# Tuning a minibinder for a biotin carboxyl carrier protein

The target is the biotin carboxyl carrier protein of acetyl-CoA carboxylase from Actinomycetota.

Target sequence: MSTMNAQLPGVFYRRPSPEQDPFIEEGGTVEPGQLVALIEVMKTFNEVKADRSGTISKFLLNEGDEVEAGQGIVEVDEA

Starting binder sequence: MSREEKRRRVIEGMKRIIARYEDLFEELYEAAAEDQEAYRELRRFVKRLIKAVALELGIEFSDEQINEILRELMRYIERKFESR

Predicted starting complex, target first:
Amino acid sequence: MSTMNAQLPGVFYRRPSPEQDPFIEEGGTVEPGQLVALIEVMKTFNEVKADRSGTISKFLLNEGDEVEAGQGIVEVDEA
Amino acid sequence: MSREEKRRRVIEGMKRIIARYEDLFEELYEAAAEDQEAYRELRRFVKRLIKAVALELGIEFSDEQINEILRELMRYIERKFESR
């Protein structure tokens, strides 16, 4: 189990828009480069991509939450 | 670690972030160059990053020291993107 951290401060989103499904759900598997979230910085959306393979066990933030650089955003089970 | 060495390490960390996210910083600066509110937002964004880098390195700065580093990095950003 390891934690992915935000690289930039901003506003956290799990989905491309309020009307769409999340990029991936808890329990979903990820590979390096796979889009899992967005961070909004001054009205510019920045993609958050997985940097490891595994299963997403938990998202640590909610839609619209403020995040700081270095803050944990996703727990990943790499087993 | 000396005060000057602490300052240098944080500035180098910030330059690595700016290089890694070059397209983002260029876009933010283009907005900031034409709008005072966007410039203030960019300063706040950079200040948050300075604090995060300092925290990662286990370095504490006074508010005055943070603002000095911020001024240097804003000049760095301006020079880097002004002629683009």

Every structure and binding outcome here comes from computed predictions rather than measurements.

## 1. Y21N/L42Y

The binder's Tyr21, in a loop, rests against the target's Gln7 and Leu8, while its Leu42, on helix 3, grazes the target's Met42. Does Y21N/L42Y weaken binding?

Yes, it is predicted to. Tyr42 packs against target Met42, but Asn21 keeps only Leu8, and hydrogen bonds elsewhere to target Thr44 and the Val67 backbone disappear. A small polar residue may cover the target less well than a ring, though either mutation could be responsible. The starting design remains the parent sequence, the best so far and the basis for the next step.

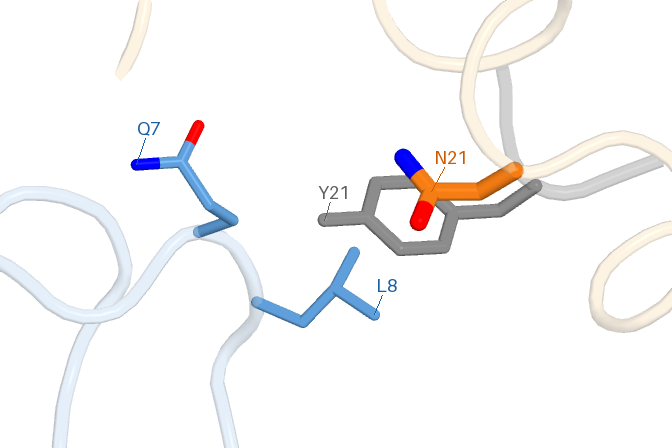
Y21N beside target Gln7 and Leu8, with the old side chain gray, the new one orange and target residues blue. Only one of the repeated predictions is pictured each time, with dashes for its possible hydrogen bonds; the text follows the consensus of the predictions, so the two can differ.

## 2. L28K/F45M

Binder Leu28, on helix 2, lies against the target's Met42, and binder Phe45, on helix 3, covers its Pro9 and Val41. Should we worry that L28K/F45M might wreck binding?

Yes, binding is predicted to worsen sharply, and no reliable bound arrangement emerges. Putting a charge beside methionine while trading a broad ring for a flexible chain plausibly undermines the nonpolar contact. Both mutations are dropped.

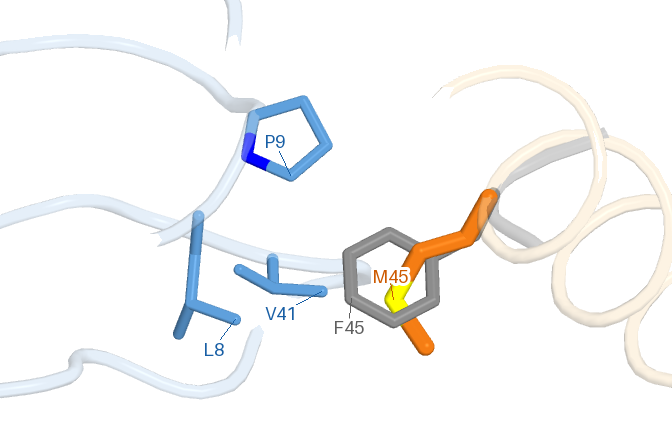
F45M, overlaid on the parent's pose, near target Leu8, Pro9 and Val41.

## 3. Y21F

The binder's loop residue Tyr21 packs against target Gln7 and Leu8. What would you predict for complex formation with Y21F?

Complex formation is predicted to be favored. Phe21 touches the same residues, so the contacts alone do not explain the gain. The mutation removes only a hydroxyl group, and a wholly nonpolar ring may be easier to bury beside leucine. Y21F enters the parent sequence.

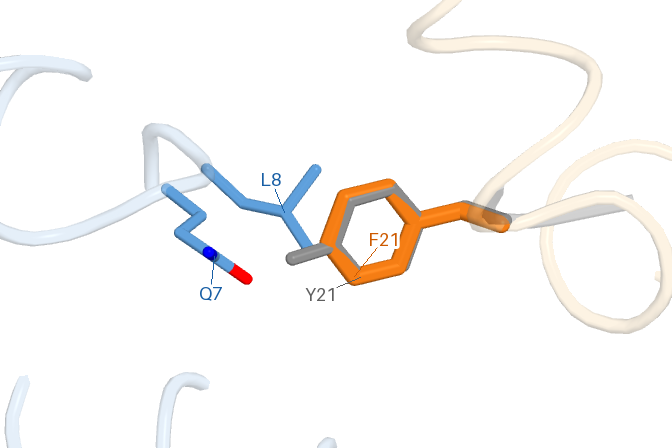
Y21F next to the target's Gln7 and Leu8.

## 4. F21I/F45I

Binder Phe21 meets target Gln7 and Leu8, and binder Phe45 meets target Pro9 and Val41. Does F21I/F45I weaken binding?

Yes, the predicted loss is large, and the binder cannot be placed with confidence. Isoleucine is also hydrophobic, but it is shorter and branches close to the backbone. Shape and reach therefore seem to matter at one or both positions. The parent sequence keeps its rings.

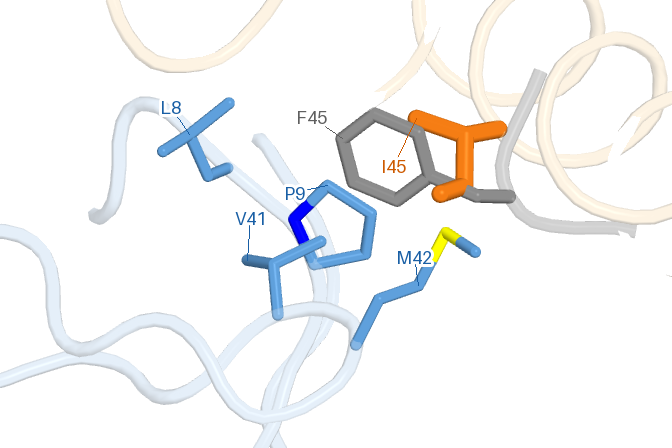
F45I with target Leu8, Pro9, Val41 and Met42.

## 5. F21Y/R48K

Binder Phe21 sits against target Gln7 and Leu8. On helix 3, binder Arg48 packs against target Pro9, forms salt bridges with Glu66 and Glu68, and hydrogen-bonds to the Val67 backbone. Is there reason to fear that F21Y/R48K might wreck binding?

Yes, binding is expected to be much worse. Tyr21 keeps its packing, reaches target Asn46 and hydrogen-bonds to Gln7, but Lys48 makes no lasting contact. Returning to tyrosine undoes step 3, and lysine probably adds to the cost: it has arginine's charge without the flat guanidinium group that can engage several partners at once. Neither mutation is kept.

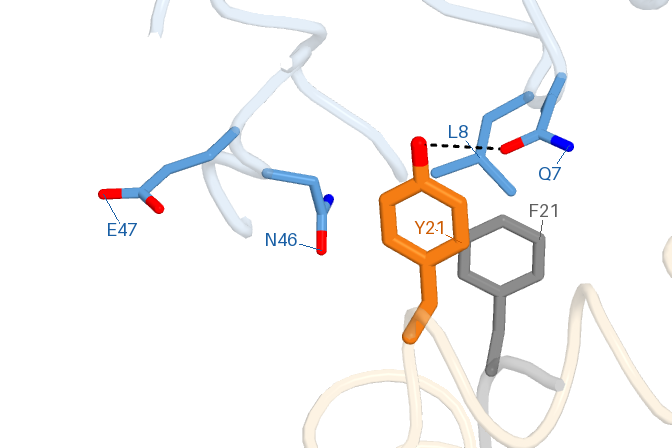
F21Y among target Gln7, Leu8, Asn46 and Glu47.

## 6. A38K/E41K

On the binder's helix 3, Ala38 brushes the target's Met42 and Glu41 packs against it. How would A38K/E41K affect complex formation?

It is predicted to leave complex formation about the same. Each lysine touches target Met42 much as its predecessor did. The contact at binder position 41 probably uses the side chain's carbon stem, which would explain why reversing the charge is tolerated. The parent sequence is unchanged.

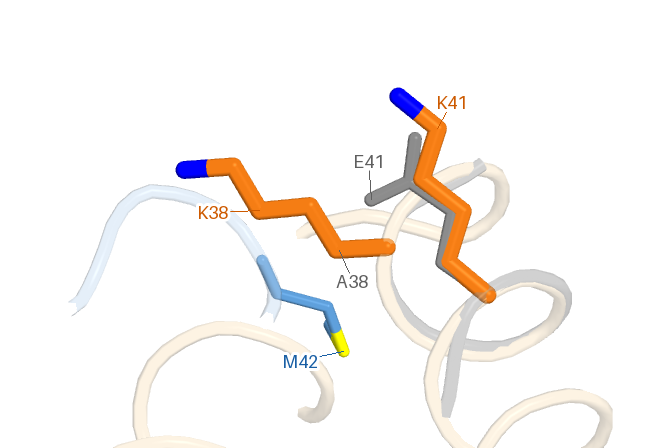
E41K and A38K near the target's Met42.

## 7. R3S/R20Q/E41K/A52G

On the binder's helix 1, Arg3 has no regular target contact and Arg20 only skims target Gln7. On helix 3, Glu41 lies against target Met42 and Ala52 against target Ala69. Does R3S/R20Q/E41K/A52G weaken binding?

No, it is predicted to strengthen it. Gln20 hydrogen-bonds to Gln7, Lys41 holds on to Met42, Gly52 lightly touches Ala69 and Gly70, and Ser3 makes no steady contact. Binder Leu24, Phe45 and Leu49 gain packing on target Val41, Met42 and Leu8, respectively, although binder Leu42 loses its contact and Arg48 its backbone hydrogen bond. The helices may settle more snugly, but no single mutation can be credited. All four join the parent sequence.

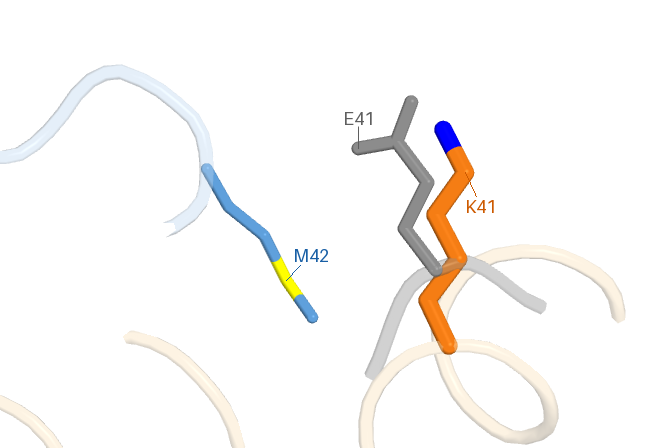
E41K beside target Met42.

## 8. E27Y/L28M

On the binder's helix 2, Glu27 hydrogen-bonds to target Thr44 and Leu28 packs against target Met42. Should we be concerned that E27Y/L28M might wreck binding?

No, the prediction is essentially unchanged. Tyr27 replaces the hydrogen bond with packing on Thr44, and Met28 preserves the nonpolar contact. Elsewhere, binder Phe21 reaches target Asn46, while a few contacts vanish, including the salt bridge from binder Arg48 to target Glu66. Gains and losses may cancel, and the parent sequence stands.

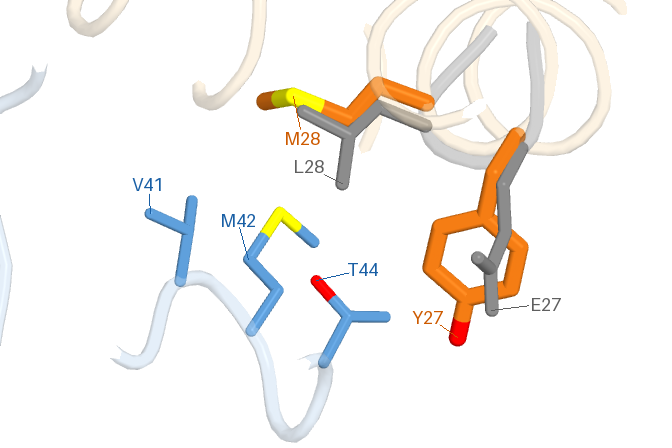
L28M and E27Y with target Val41, Met42 and Thr44.

## 9. L24H/E56R

Binder Leu24, on helix 2, nestles against target Leu8, Val41 and Thr44. Binder Glu56, on helix 3, hydrogen-bonds to target Asn5 and packs against Gly70. What do you expect L24H/E56R to do to complex formation?

Complex formation is predicted to be strongly disfavored, with no dependable pose. Histidine brings polar atoms into a largely nonpolar spot, and arginine changes both size and charge near Asn5. Either could be the cause, and both are discarded.

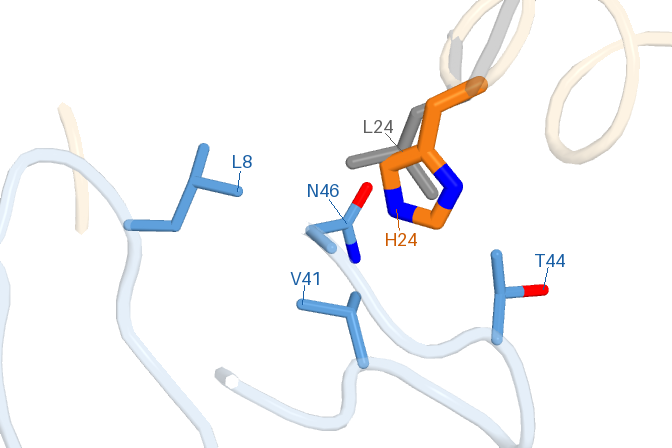
L24H, superimposed on the parent's pose, amid target Leu8, Val41, Thr44 and Asn46.

## 10. A31M/L42F

Binder Ala31, on helix 2, has no steady contact with the target, and binder Leu42, on helix 3, only just reaches the target's Met42. Does A31M/L42F weaken binding?

No, binding is predicted to strengthen. Met31 and Phe42 both pack against target Met42, probably enclosing more of its nonpolar side chain. Binder Phe45 shifts from that methionine to target Leu8, and binder Arg48 regains its backbone hydrogen bond, while contacts with target Val41 and Asn5 thin out. The pair is carried forward, with the credit shared.

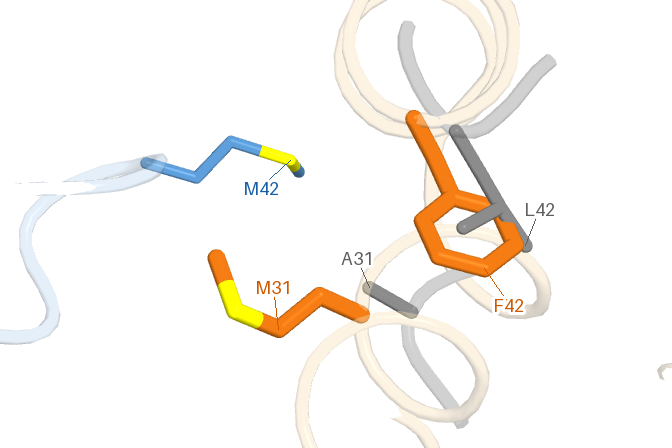
L42F and A31M around the target's Met42.

## 11. A38K

Binder Ala38, on helix 3, makes only glancing contact with target Met42. Need we worry that A38K might wreck binding?

No, it seems to leave predicted binding alone. Lys38 is just as marginal, and the added contact between binder Leu28 and target Val41 brings no clear benefit. As in step 6, this edge position appears to have room for a long, charged side chain. The parent sequence retains alanine.

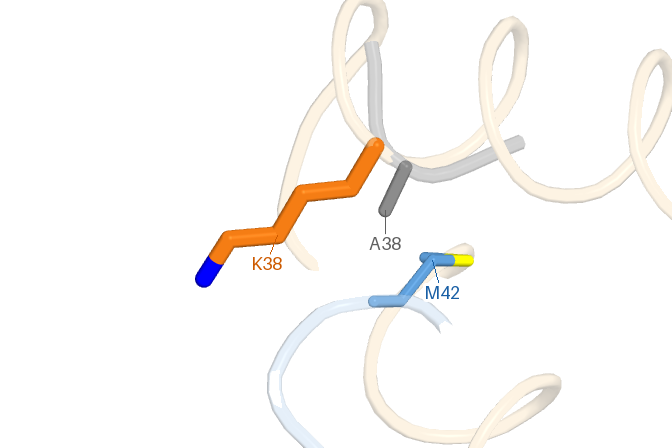
A38K near target Met42.

## 12. E27D/F42M/F45D/L49A

Binder Glu27, on helix 2, grazes target Thr44. Along helix 3, Phe42 packs against target Met42, Phe45 against Leu8, Pro9 and Val41, and Leu49 against Leu8 and Pro9. What outcome would you predict for E27D/F42M/F45D/L49A?

Complex formation is predicted to be heavily disfavored, and no convincing pose is found. Aspartate at 45 would press a charge onto a hydrophobic patch, and alanine at 49 would leave part of that patch uncovered. These are plausible causes, but the four mutations cannot be separated, and none is kept.

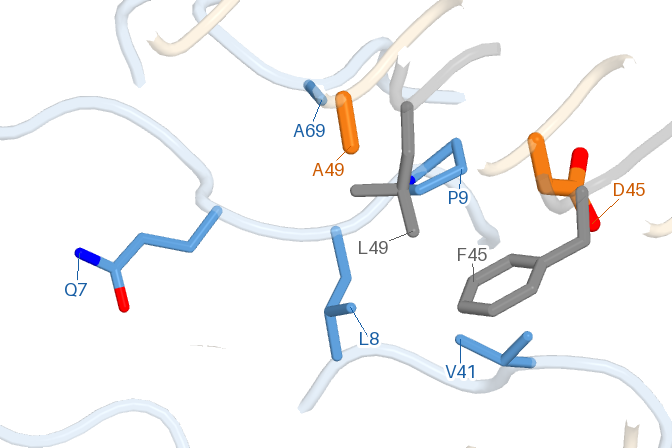
F45D and L49A facing target Gln7, Leu8, Pro9, Val41 and Ala69.

## 13. K51R/F81Y

Neither binder Lys51, on helix 3, nor binder Phe81, on helix 4, has a persistent contact with the target. Does K51R/F81Y weaken binding?

No, binding looks unaffected in the prediction. Arg51 and Tyr81 also stay clear of the target, so these conservative substitutions probably have little to act on. The parent sequence stays as it is.

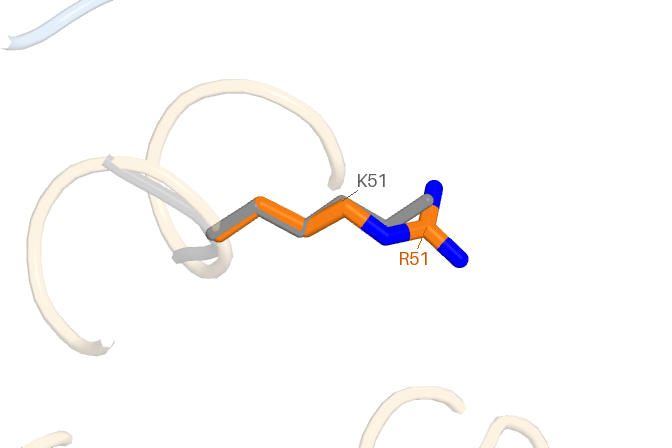
K51R, with no target residue near enough to draw.

## 14. E22D/E27T

On the binder's helix 2, Glu22 makes no steady target contact and Glu27 lightly touches target Thr44. Should we worry that E22D/E27T might wreck binding?

No, it is expected to enhance it. Asp22 still has no regular partner on the target, and Thr27 still only brushes Thr44, so the contacts do not explain the improvement. Both mutations pass into the parent sequence.

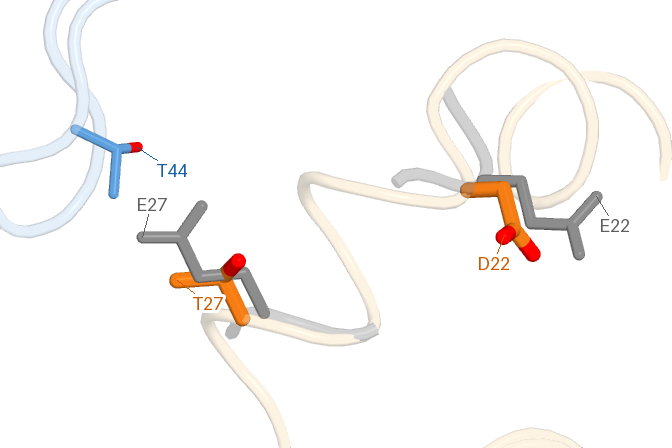
E27T and E22D shown with the target's Thr44.

## 15. R48G/E56N

Binder Arg48 engages target Pro9, Glu66, Glu68 and the Val67 backbone. Further along helix 3, Glu56 skims target Asn5 and Gly70. How would complex formation respond to R48G/E56N?

It is predicted to be greatly disfavored. Asn56 packs against Asn5 and Gly70 and hydrogen-bonds to the Gly70 backbone, but Gly48 merely grazes Ala69. Binder Met31 and Lys41 also lose their packing on target Met42. The new contacts at the rim seem a poor exchange for arginine's polar network, and the pair is rejected.

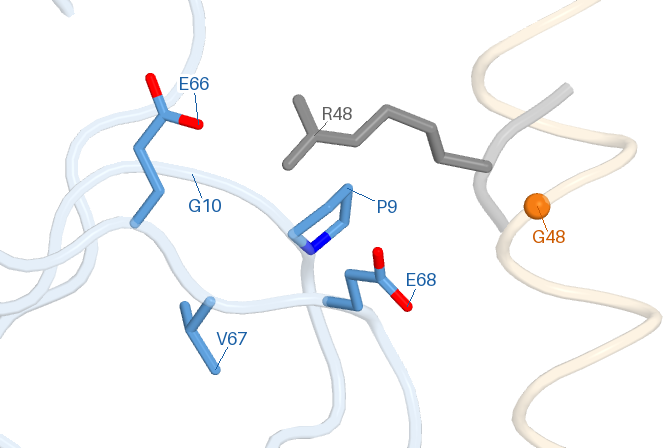
R48G opposite target Pro9, Gly10, Glu66, Val67 and Glu68.

## 16. F21V/A38K/R48E/L49F

The binder's loop residue Phe21 covers target Gln7 and Leu8. On helix 3, Ala38 brushes target Met42, Arg48 pairs with Glu66 and Glu68 while touching Pro9 and Val67, and Leu49 rests on Leu8 and Pro9. Does F21V/A38K/R48E/L49F weaken binding?

Yes, drastically, according to a prediction that yields no trustworthy pose. Glu48 would face like charges, Val21 offers less surface, and Phe49 may be too bulky. A38K is the least likely culprit, since it is neutral alone in step 11. The parent sequence takes none of them.

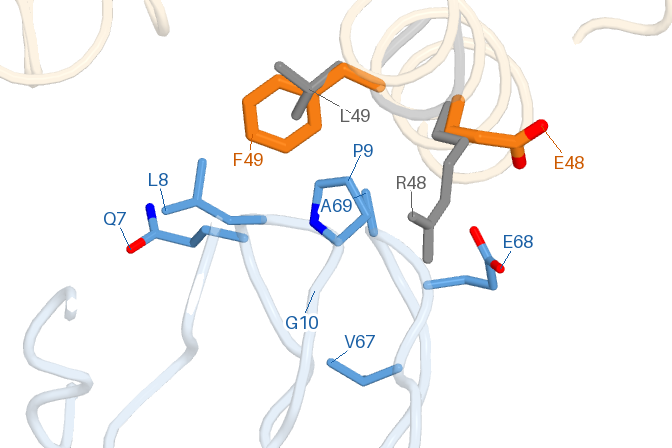
R48E and L49F, laid over the parent's pose, near target Leu8, Pro9, Val67 and Glu68.

## 17. K41Q/F45P

On the binder's helix 3, Lys41 packs against target Met42, and Phe45 spans target Leu8, Pro9 and Val41. Is there cause to fear that K41Q/F45P might wreck binding?

Yes, binding is predicted to worsen severely. Pro45 touches Val41 and Met42 but gives up Leu8 and Pro9. Gln41 hardly reaches Met42, and binder Met31 loses it too. Proline is the likelier problem, because it removes the aromatic ring and lacks the backbone NH that a helix uses for hydrogen bonding. Both mutations are set aside.

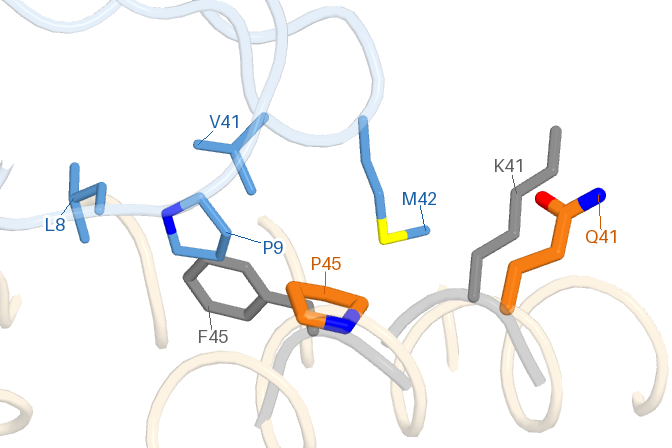
F45P and K41Q with target Leu8, Pro9, Val41 and Met42.

## 18. L24V/E56F

Binder Leu24, on helix 2, now packs against target Leu8, Thr44 and Asn46, while binder Glu56, on helix 3, just touches Asn5 and Gly70. What would you predict for complex formation with L24V/E56F?

Complex formation is predicted to be disfavored. Val24 keeps only Asn46, and Phe56 finds no stable contact. Valine is probably too short to span the same surface, although the change at 56 may contribute. The parent sequence remains.

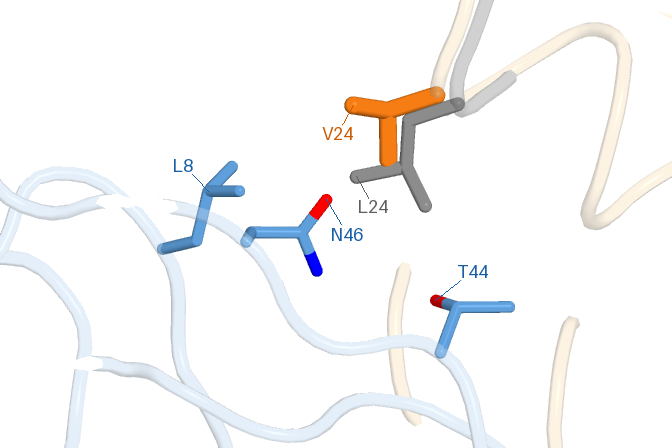
L24V beside target Leu8, Thr44 and Asn46.

## 19. L24F/R48Y

Binder Leu24 contacts target Leu8, Thr44 and Asn46. Binder Arg48 lies against target Pro9 and bonds with Glu66, Glu68 and the Val67 backbone. Does L24F/R48Y weaken binding?

Yes, the predicted drop is large. Phe24 keeps leucine's contacts and adds Val41, and binder Phe21 and Leu28 also gain packing. Tyr48, however, retains only Pro9. Extra packing apparently cannot replace the lost salt bridges and hydrogen bond, though the effect of Phe24 alone is unknown. Neither mutation is adopted.

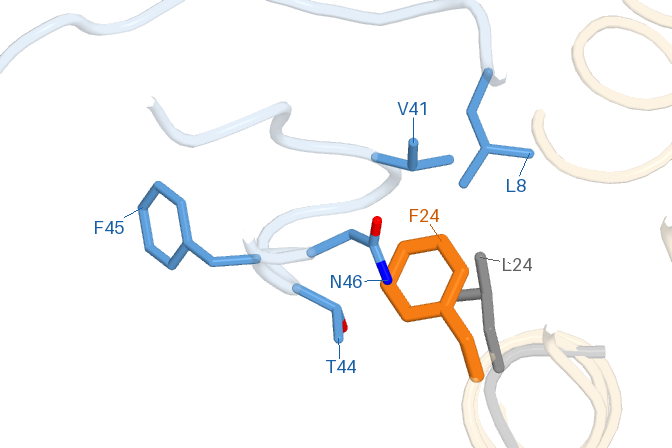
L24F surrounded by target Leu8, Val41, Thr44, Phe45 and Asn46.

## What this target wants from a binder

The best design overall comes from step 14 and carries R3S/R20Q/Y21F/E22D/E27T/A31M/E41K/L42F/A52G. It is predicted to bind far better than the starting design, with a confidently modelled interface.

Final binder sequence: MSSEEKRRRVIEGMKRIIAQFDDLFETLYEMAAEDQEAYRKFRRFVKRLIKGVALELGIEFSDEQINEILRELMRYIERKFESR

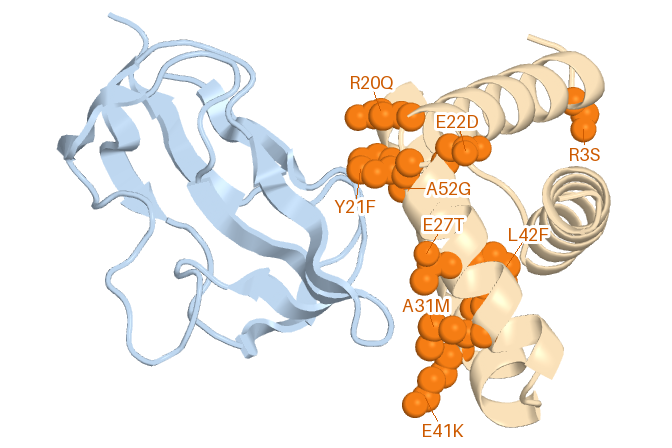
The final complex, with the target pale blue, the binder pale orange and side chains that differ from the start as orange spheres.

The predictions favor hydrophobic cover for the target's Leu8, Pro9 and Val41, supplied by binder Phe45 and Leu49. Alongside, binder Phe21 rests on target Gln7 and Leu8, where it outperforms tyrosine, and binder Leu24 reaches across Leu8, Thr44 and Asn46. They also favor surrounding the target's Met42 with nonpolar surface, here from binder Leu28, Met31, Phe42 and probably the stem of Lys41.

The main polar anchor is binder Arg48, which lies against target Pro9 and engages Glu66, Glu68 and the Val67 backbone. Every variant that replaces it, even with lysine, is predicted to be far worse, as is every variant that replaces binder Phe45. Each of these carries other mutations too, so the case rests on the repeated pattern.

Binder positions 38, 51 and 81 tolerate the substitutions tried, and position 41 accepts either charge. The predictions argue against shrinking the central hydrophobic side chains, putting charges or helix-breaking proline among them, or giving up the arginine in exchange for more contacts elsewhere.